Student: The target is a transcriptional regulator from Bacilli, possibly just one domain of it: MILYKLGSIRTNNFNDPEIMKKIGSMWENVFNKYDIENANMYAVYEEYESDYKGDYTLSLYTTKEYDADTIEVSLNDMTLYRCENREEIPKVWAKIWEDEEQNIIERKYDRDFEQYNSDNTINILISTK

The starting design is a 74-residue minibinder: VESEEAKELLEEVESASSVEDFVEVFKKYAKNKDIIYDVYKVVFKKAKKGDKKYQKIAFLLPRIYQYYSPEEYQ

In silico complex, binder last:
């Protein structure tokens, strides 16, 4: 599938105190600039320096065509973690963290996706070995 | 820096044992960036020293903030 890049930030969970402002500003700028619905949105964690402790890029993509940079992706080989609503997103990420810590999954750290569905559910798709 | 609220937030973070506890603690202070910065500094230091609890907190906080404190970014 083809995704169109609408915005991105570079950050680090362990040493960037501006991370929350960067993320919020990115979403605000994207929704102000583009006429899109959440159901067409993917939040993509990419360009990992290493693992969750290293620098990474967080980007917003859409399935709606724009004159923008693109990626072509396949979601077939990913480990799915389902969120019933947005409030579950942190809890599901905590589960992903614990699963990796306990060697239940082995993450590749190439690209990971938050897929926003029209029914307000979210699929978190983790690239695993 | 060292506000009374930042000290209270850090104490509550140290007491939190579940993701739900972290979310409730964070929601109390999410609108005050100065307090959040002070807390991030301590979390970063402890996570860099290998403290697993603080590594998990550092990983989760931006995801918690994004979905529970959207007022500034809506």

Where do they meet?

Tutor: Mainly along binder helices 3 and 4. They cover a target loop around Phe14, a helix bearing Ile19 and Met20, and another bearing Pro90, Trp93 and Trp97, with acidic residues nearby. All structures and binding effects here are predicted by computation, not measured.

Student: With that design as the parent sequence, what do p.Gln55Met, p.Leu60Gln, p.Arg63Gln and p.Tyr65Leu do?

Tutor: The modelled interaction gets much weaker. In the parent, these helix 4 residues touch target Phe14, Met20, Tyr45, Trp93 and Ala94. Polar Gln60 may suit the tryptophan surface poorly, but the mutant has no reliable pose to check.

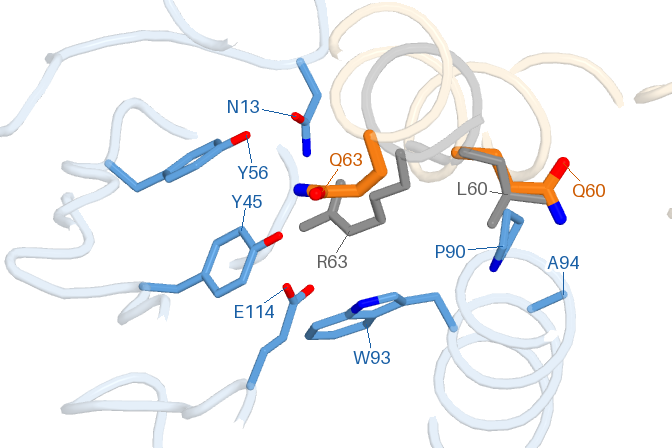
Binder changes p.Arg63Gln and p.Leu60Gln, laid onto the parent's pose near target Tyr45 and Trp93, with old side chains gray, new ones orange and target residues blue. Here and below, any dashes link polar atoms that lie close in one sampled model; the discussion ignores those that don't recur across predictions.

Student: What about p.Tyr37Leu with p.Arg63Leu?

Tutor: The calculation strongly disfavors them. Binder Tyr37, in helix 3, originally meets target Pro17 and Glu18, while binder Arg63 lies against target Tyr45 and Trp93. Leucine may miss arginine's long reach along those rings, though this mutant's placement is uncertain.

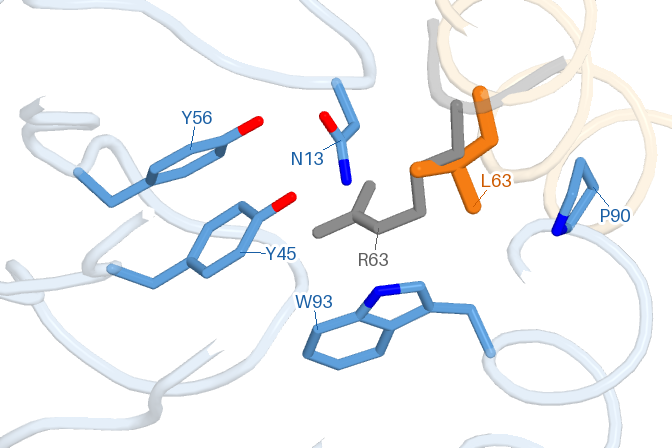
Binder change p.Arg63Leu near target Tyr45 and Trp93.

Student: And p.Tyr65Phe with p.Tyr67Leu?

Tutor: The modelled interaction is about the same, so the parent stays. Binder Phe65 still touches target Met20. Binder Leu67 gives up hydrogen bonds to target Glu114 and Tyr116 but meets Arg86, Glu87 and Pro90, which may compensate.

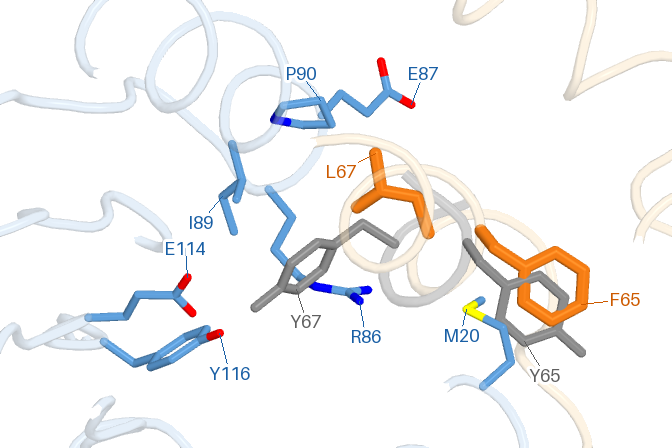
Binder changes p.Tyr67Leu and p.Tyr65Phe with target Met20, Arg86, Glu114 and Tyr116.

Student: How do p.Glu20Ala, p.Ile36Leu, p.Lys52Leu and p.Ala58Leu fare?

Tutor: They are neither favored nor disfavored, and are not kept. Binder Leu58 touches target Phe14 as alanine did. Binder position 52 loses its salt bridge to target Glu101, perhaps offset by a new one between binder Lys27 and target Glu87.

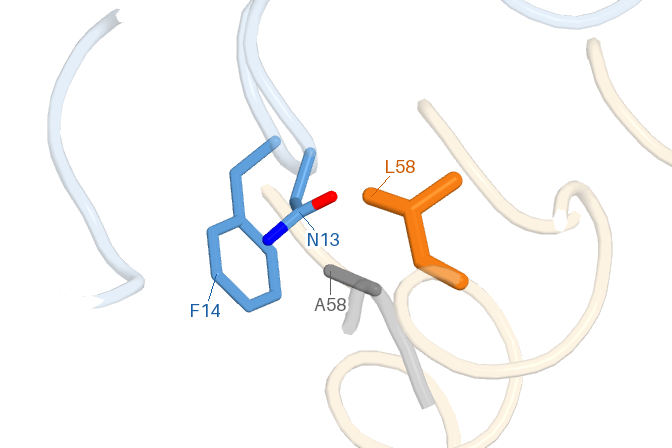
Binder change p.Ala58Leu beside target Asn13 and Phe14.

Student: What happens with p.Lys52Met and p.Leu60Thr?

Tutor: The modelled interaction becomes far weaker, with no dependable pose. Since the previous mutant tolerates losing binder Lys52, suspicion falls on Thr60, shorter and more polar than the leucine that covers target Trp93 and Ala94.

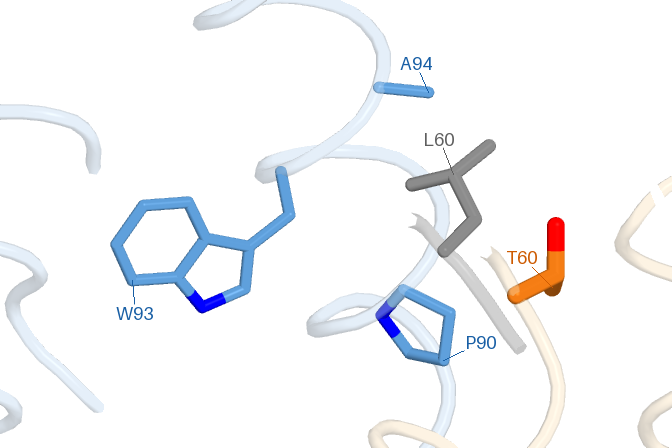
Binder change p.Leu60Thr near target Pro90, Trp93 and Ala94.

Student: And p.Ile64Val with p.Tyr65Trp?

Tutor: That pair is disfavored. It shrinks the side chain against target Pro90 and enlarges the one against target Met20. Either could spoil the fit, but no trustworthy pose emerges.

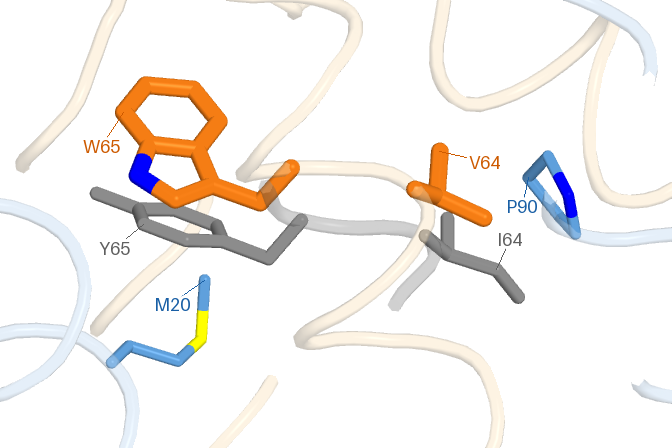
Binder changes p.Ile64Val and p.Tyr65Trp with target Met20 and Pro90.

Student: What of p.Lys48Gln and p.Tyr68Asp?

Tutor: The modelled interaction holds level, and the parent stays. Binder Gln48 gains a hydrogen bond to the backbone of target Phe14, while binder position 68 loses one to the backbone of target Glu87, along with its Pro90 contact. The effects may cancel.

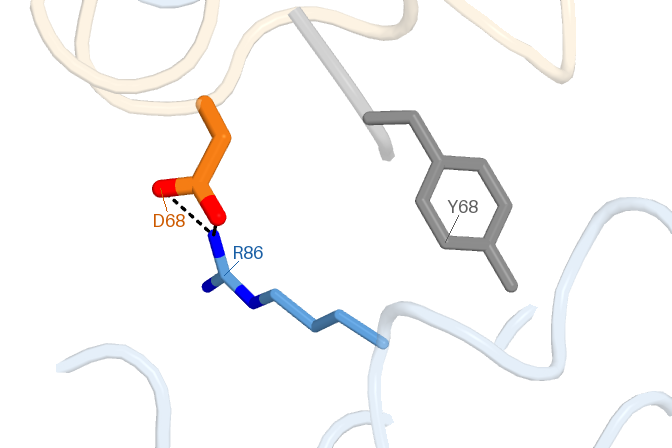
Binder change p.Tyr68Asp near target Arg86, with the parent laid onto the new pose.

Student: How about p.Phe44Gln with p.Ser69Leu?

Tutor: The modelled interaction gets stronger, and this becomes the parent sequence. Binder Phe44, in helix 3, rested along target residues Phe14 to Pro17. Glutamine keeps the Phe14 contact and hydrogen-bonds to the backbone of target Asn13 and Asp16. Binder Leu69 makes no lasting contact, so the amide is the likelier cause, though it is not isolated.

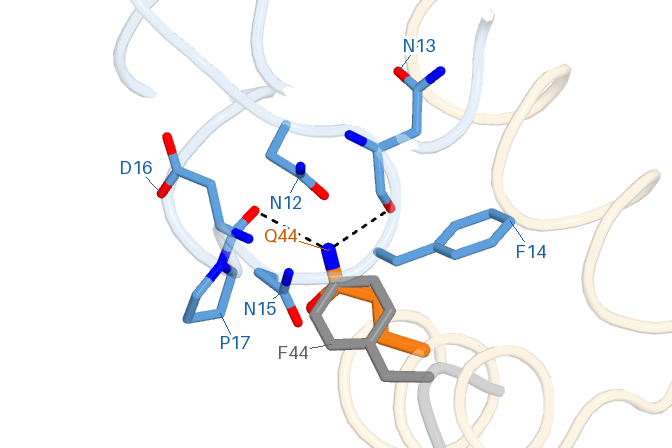
Binder change p.Phe44Gln beside target Asn13, Phe14 and Asp16.

Student: What do p.Gln66Asn and p.Tyr67Leu do?

Tutor: The calculation favors them, and both carry forward. The contacts do not readily explain why: binder position 66 leaves target Ile23, position 67 loses its hydrogen bonds to target Glu114 and Tyr116, and neither finds a steady partner. Binder Leu69 now reaches target Gly24, so helix 4 may be settling differently.

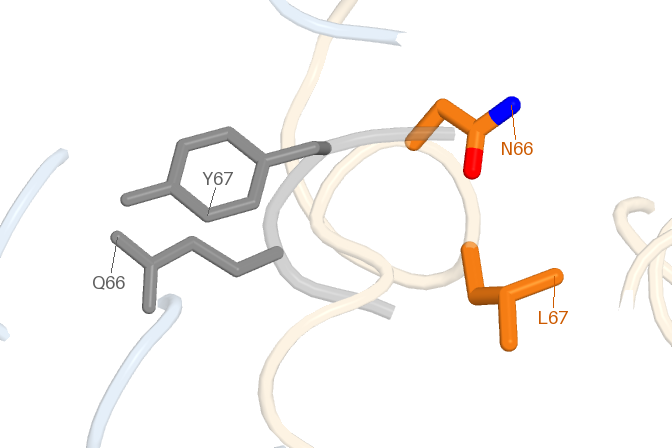
Binder changes p.Tyr67Leu and p.Gln66Asn, with the earlier binder laid onto the new pose.

Student: And p.Phe59Met with p.Tyr65Phe?

Tutor: The modelled interaction gets weaker. Binder position 59 trades target Trp93 for Phe14, keeping Tyr52 and Trp97. In this parent, binder Tyr65 hydrogen-bonds to target Tyr45 and Glu114, which phenylalanine cannot do. That may be why removing the hydroxyl seemed harmless earlier.

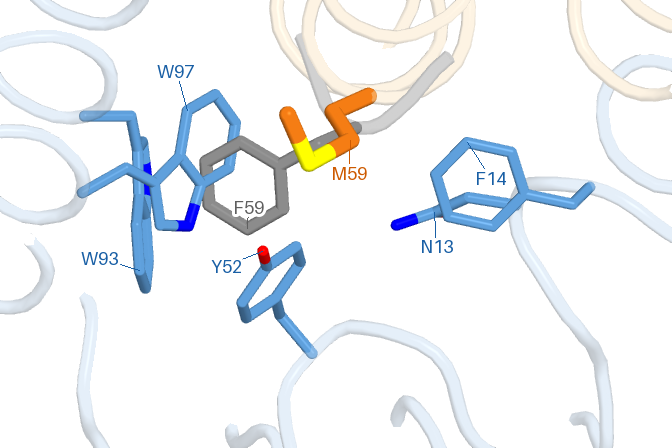
Binder change p.Phe59Met among target Phe14, Tyr52, Trp93 and Trp97.

Student: What about p.Lys27Tyr and p.Gln44Val?

Tutor: They are heavily disfavored. Binder position 27, in helix 2, has little target contact either way. Binder Val44 still touches target Phe14 but has no amide to bond with the loop backbone, probably the greater loss.

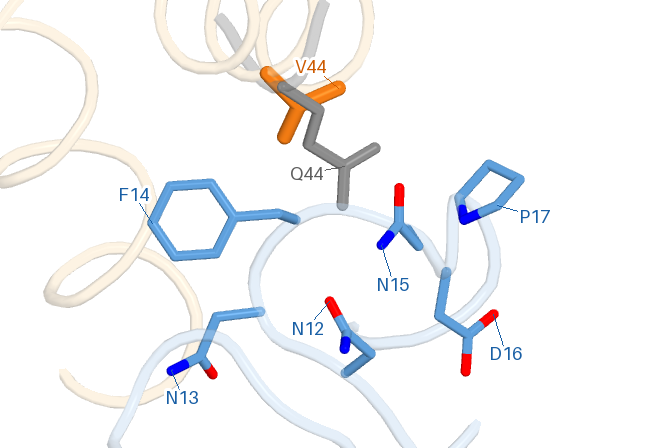
Binder change p.Gln44Val beside target Asn13, Phe14 and Asp16.

Student: How do p.Gln44Asp, p.Pro62Val, p.Tyr68Val and p.Gln74Glu fare?

Tutor: The modelled interaction is much weaker, and the pose is unresolved. Aspartate cannot donate hydrogen bonds as glutamine does, and may repel target Asp16. Binder Pro62 on target Ile19 and binder Tyr68 on target Met20, Ile23 and Gly24 are also replaced, so the blame is unclear.

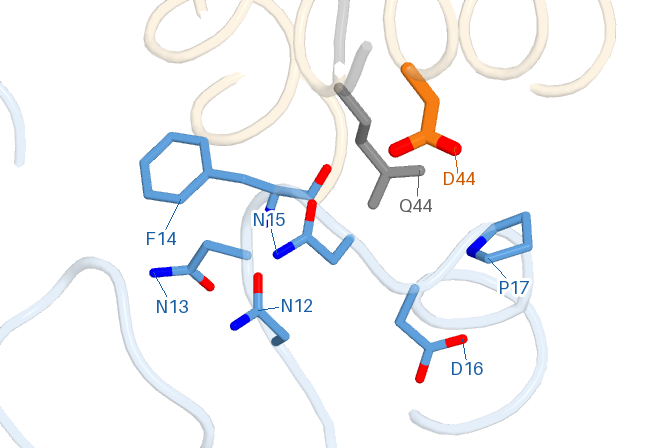
Binder change p.Gln44Asp near target Asn13 and Asp16.

Student: And p.Glu20Asp, p.Ile36Ala, p.Lys52Glu and p.Leu69Asp?

Tutor: The calculation strongly disfavors this mutant. Binder Asp20 gains a salt bridge to target Lys91, but binder Glu52 loses the one to target Glu101. Binder Ala36 only grazes target Met20, and binder Asp69 leaves target Gly24 and Trp27. Those losses plausibly outweigh the gain.

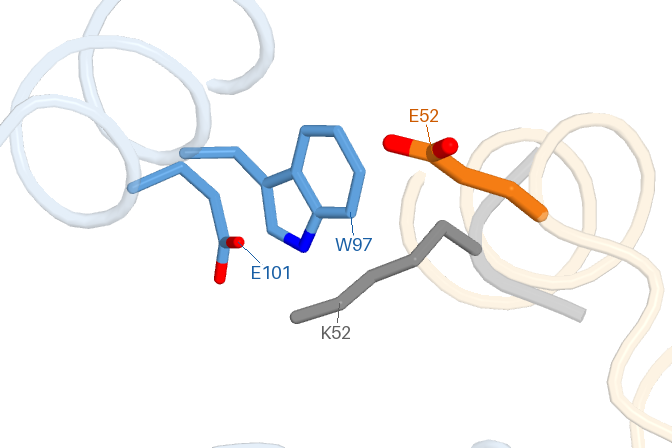
Binder change p.Lys52Glu near target Trp97 and Glu101.

Student: What happens with p.Val23Ala and p.Lys52His?

Tutor: The modelled interaction weakens sharply. Binder Ala23 no longer reaches target Pro90. Binder His52 touches target Trp97 and replaces the Glu101 salt bridge with a hydrogen bond. Either change could be responsible.

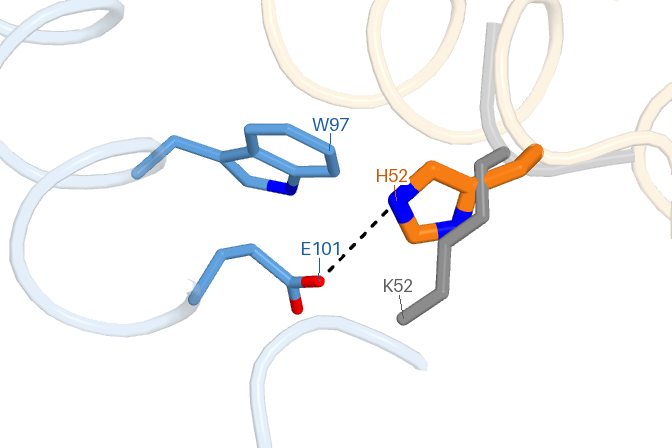
Binder change p.Lys52His near target Trp97 and Glu101.

Student: What of p.Ala58His with p.Tyr73Thr?

Tutor: They are strongly disfavored, with no credible pose. Histidine may crowd target Phe14, although leucine fitted there earlier. Threonine probably cannot replace binder Tyr73, which lies against target Glu28 and Phe31 and hydrogen-bonds to Asn32.

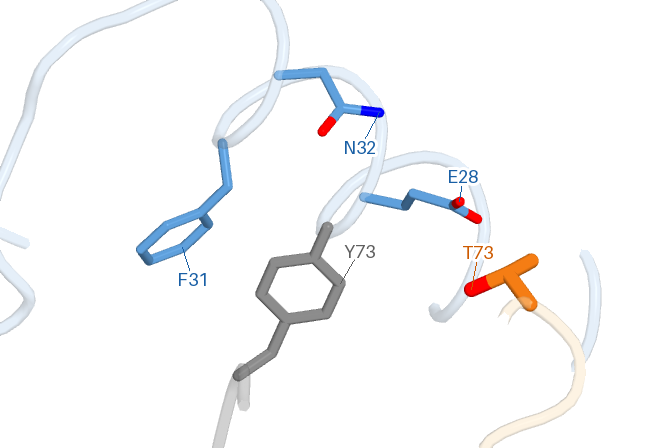
Binder change p.Tyr73Thr, laid onto the parent's pose near target Glu28, Phe31 and Asn32.

Student: How about p.Val23Phe, p.Gln44Leu, p.Lys56Leu and p.Ile64Met?

Tutor: The modelled interaction gets weaker. Binder Phe23 and Met64 keep contact with target Pro90. However, binder Leu44 loses the loop hydrogen bonds, and binder Leu56 loses a salt bridge to target Glu98. This again suggests that the amide at 44 matters.

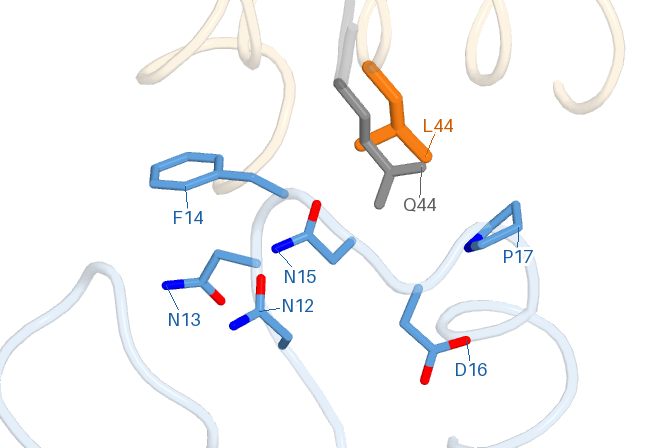
Binder change p.Gln44Leu beside target Phe14 and Pro17.

Student: And p.Lys52Tyr with p.Gln74Val?

Tutor: The calculation disfavors them by a wide margin. Binder Tyr52 meets target Trp97 and Glu101, and the binder's terminal Val74 meets target Arg86 and Tyr116. The Glu101 salt bridge goes, but an earlier mutant tolerates that, so the contacts leave the drop partly unexplained.

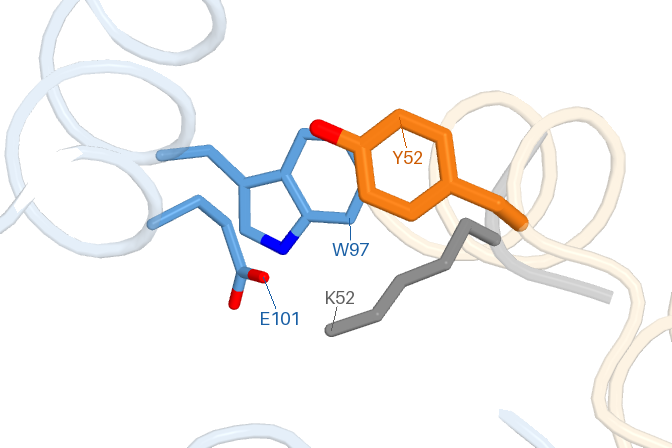
Binder change p.Lys52Tyr near target Trp97 and Glu101.

Student: What do p.Gln55Lys, p.Lys56Phe, p.Phe59Met and p.Pro70Leu do?

Tutor: The modelled interaction gets much stronger, giving a new parent sequence. Binder Leu70 reaches target Trp27, Arg86 and Tyr116, where proline had no steady contact. Binder Phe56 gives up the salt bridge to target Glu98 but sets a ring against Ala94 and Trp97. Binder Lys55 and Met59 both touch target Phe14. Better nonpolar coverage is a plausible reason, but no single change earns the credit, and Met59 also appears in a disfavored mutant.

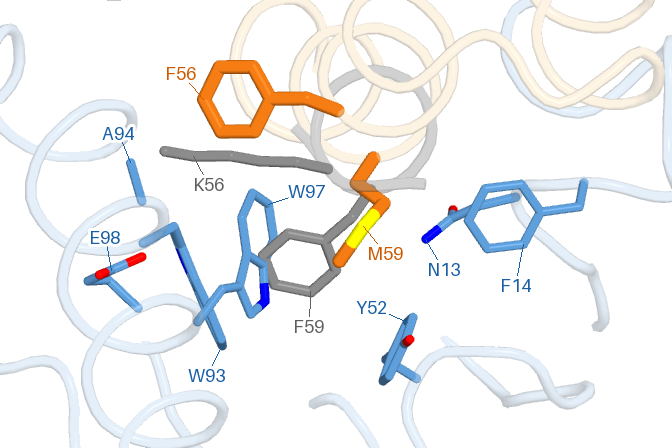
Binder changes p.Phe59Met and p.Lys56Phe with target Phe14, Tyr52, Ala94 and Trp97.

Student: And p.Phe56Tyr with p.Leu69Glu?

Tutor: That mutant is disfavored. Binder Tyr56 hydrogen-bonds to target Glu98 and Glu101 instead of covering Ala94 and Trp97. Binder Glu69 stays by target Trp27 but leaves Ile23. Polar groups are costly to take out of water, and the new bonds may not repay the lost packing.

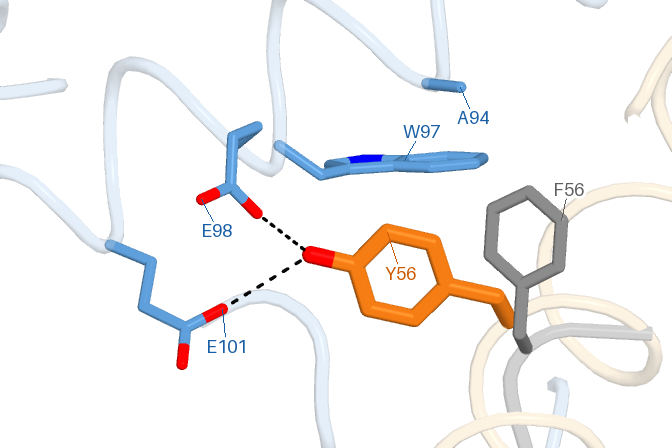
Binder change p.Phe56Tyr near target Ala94, Trp97, Glu98 and Glu101.

Student: Which design comes out best overall?

Tutor: The one carrying p.Phe44Gln, p.Gln55Lys, p.Lys56Phe, p.Phe59Met, p.Gln66Asn, p.Tyr67Leu, p.Ser69Leu and p.Pro70Leu: VESEEAKELLEEVESASSVEDFVEVFKKYAKNKDIIYDVYKVVQKKAKKGDKKYKFIAMLLPRIYNLYLLEEYQ

Its modelled interaction is much stronger than the starting design's, and its interface is confidently predicted.

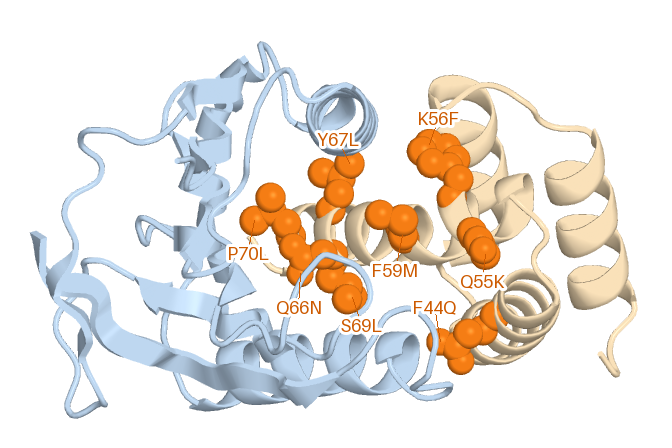
The whole final complex, with the target pale blue, the binder pale orange and side chains that differ from the start as orange spheres.

Student: What does this target want from a binder?

Tutor: The predictions favor glutamine at binder position 44, bonding to the backbone of target Asn13 and Asp16. They favor nonpolar side chains at binder positions 23, 56, 59, 60 and 64 along the target helix from Pro90 to Trp97, with binder Arg63 against target Tyr45 and Trp93. Binder Tyr40 and Tyr65 cover target Met20, while binder Leu69, Leu70 and Tyr73 gather around target Trp27, to which binder Asn66 hydrogen-bonds.

They disfavor mutants with aliphatic or acidic residues at binder position 44, polar ones at 60, acids at 69, or replacements for Arg63. Because these changes all come in combinations, each single-position preference remains an inference.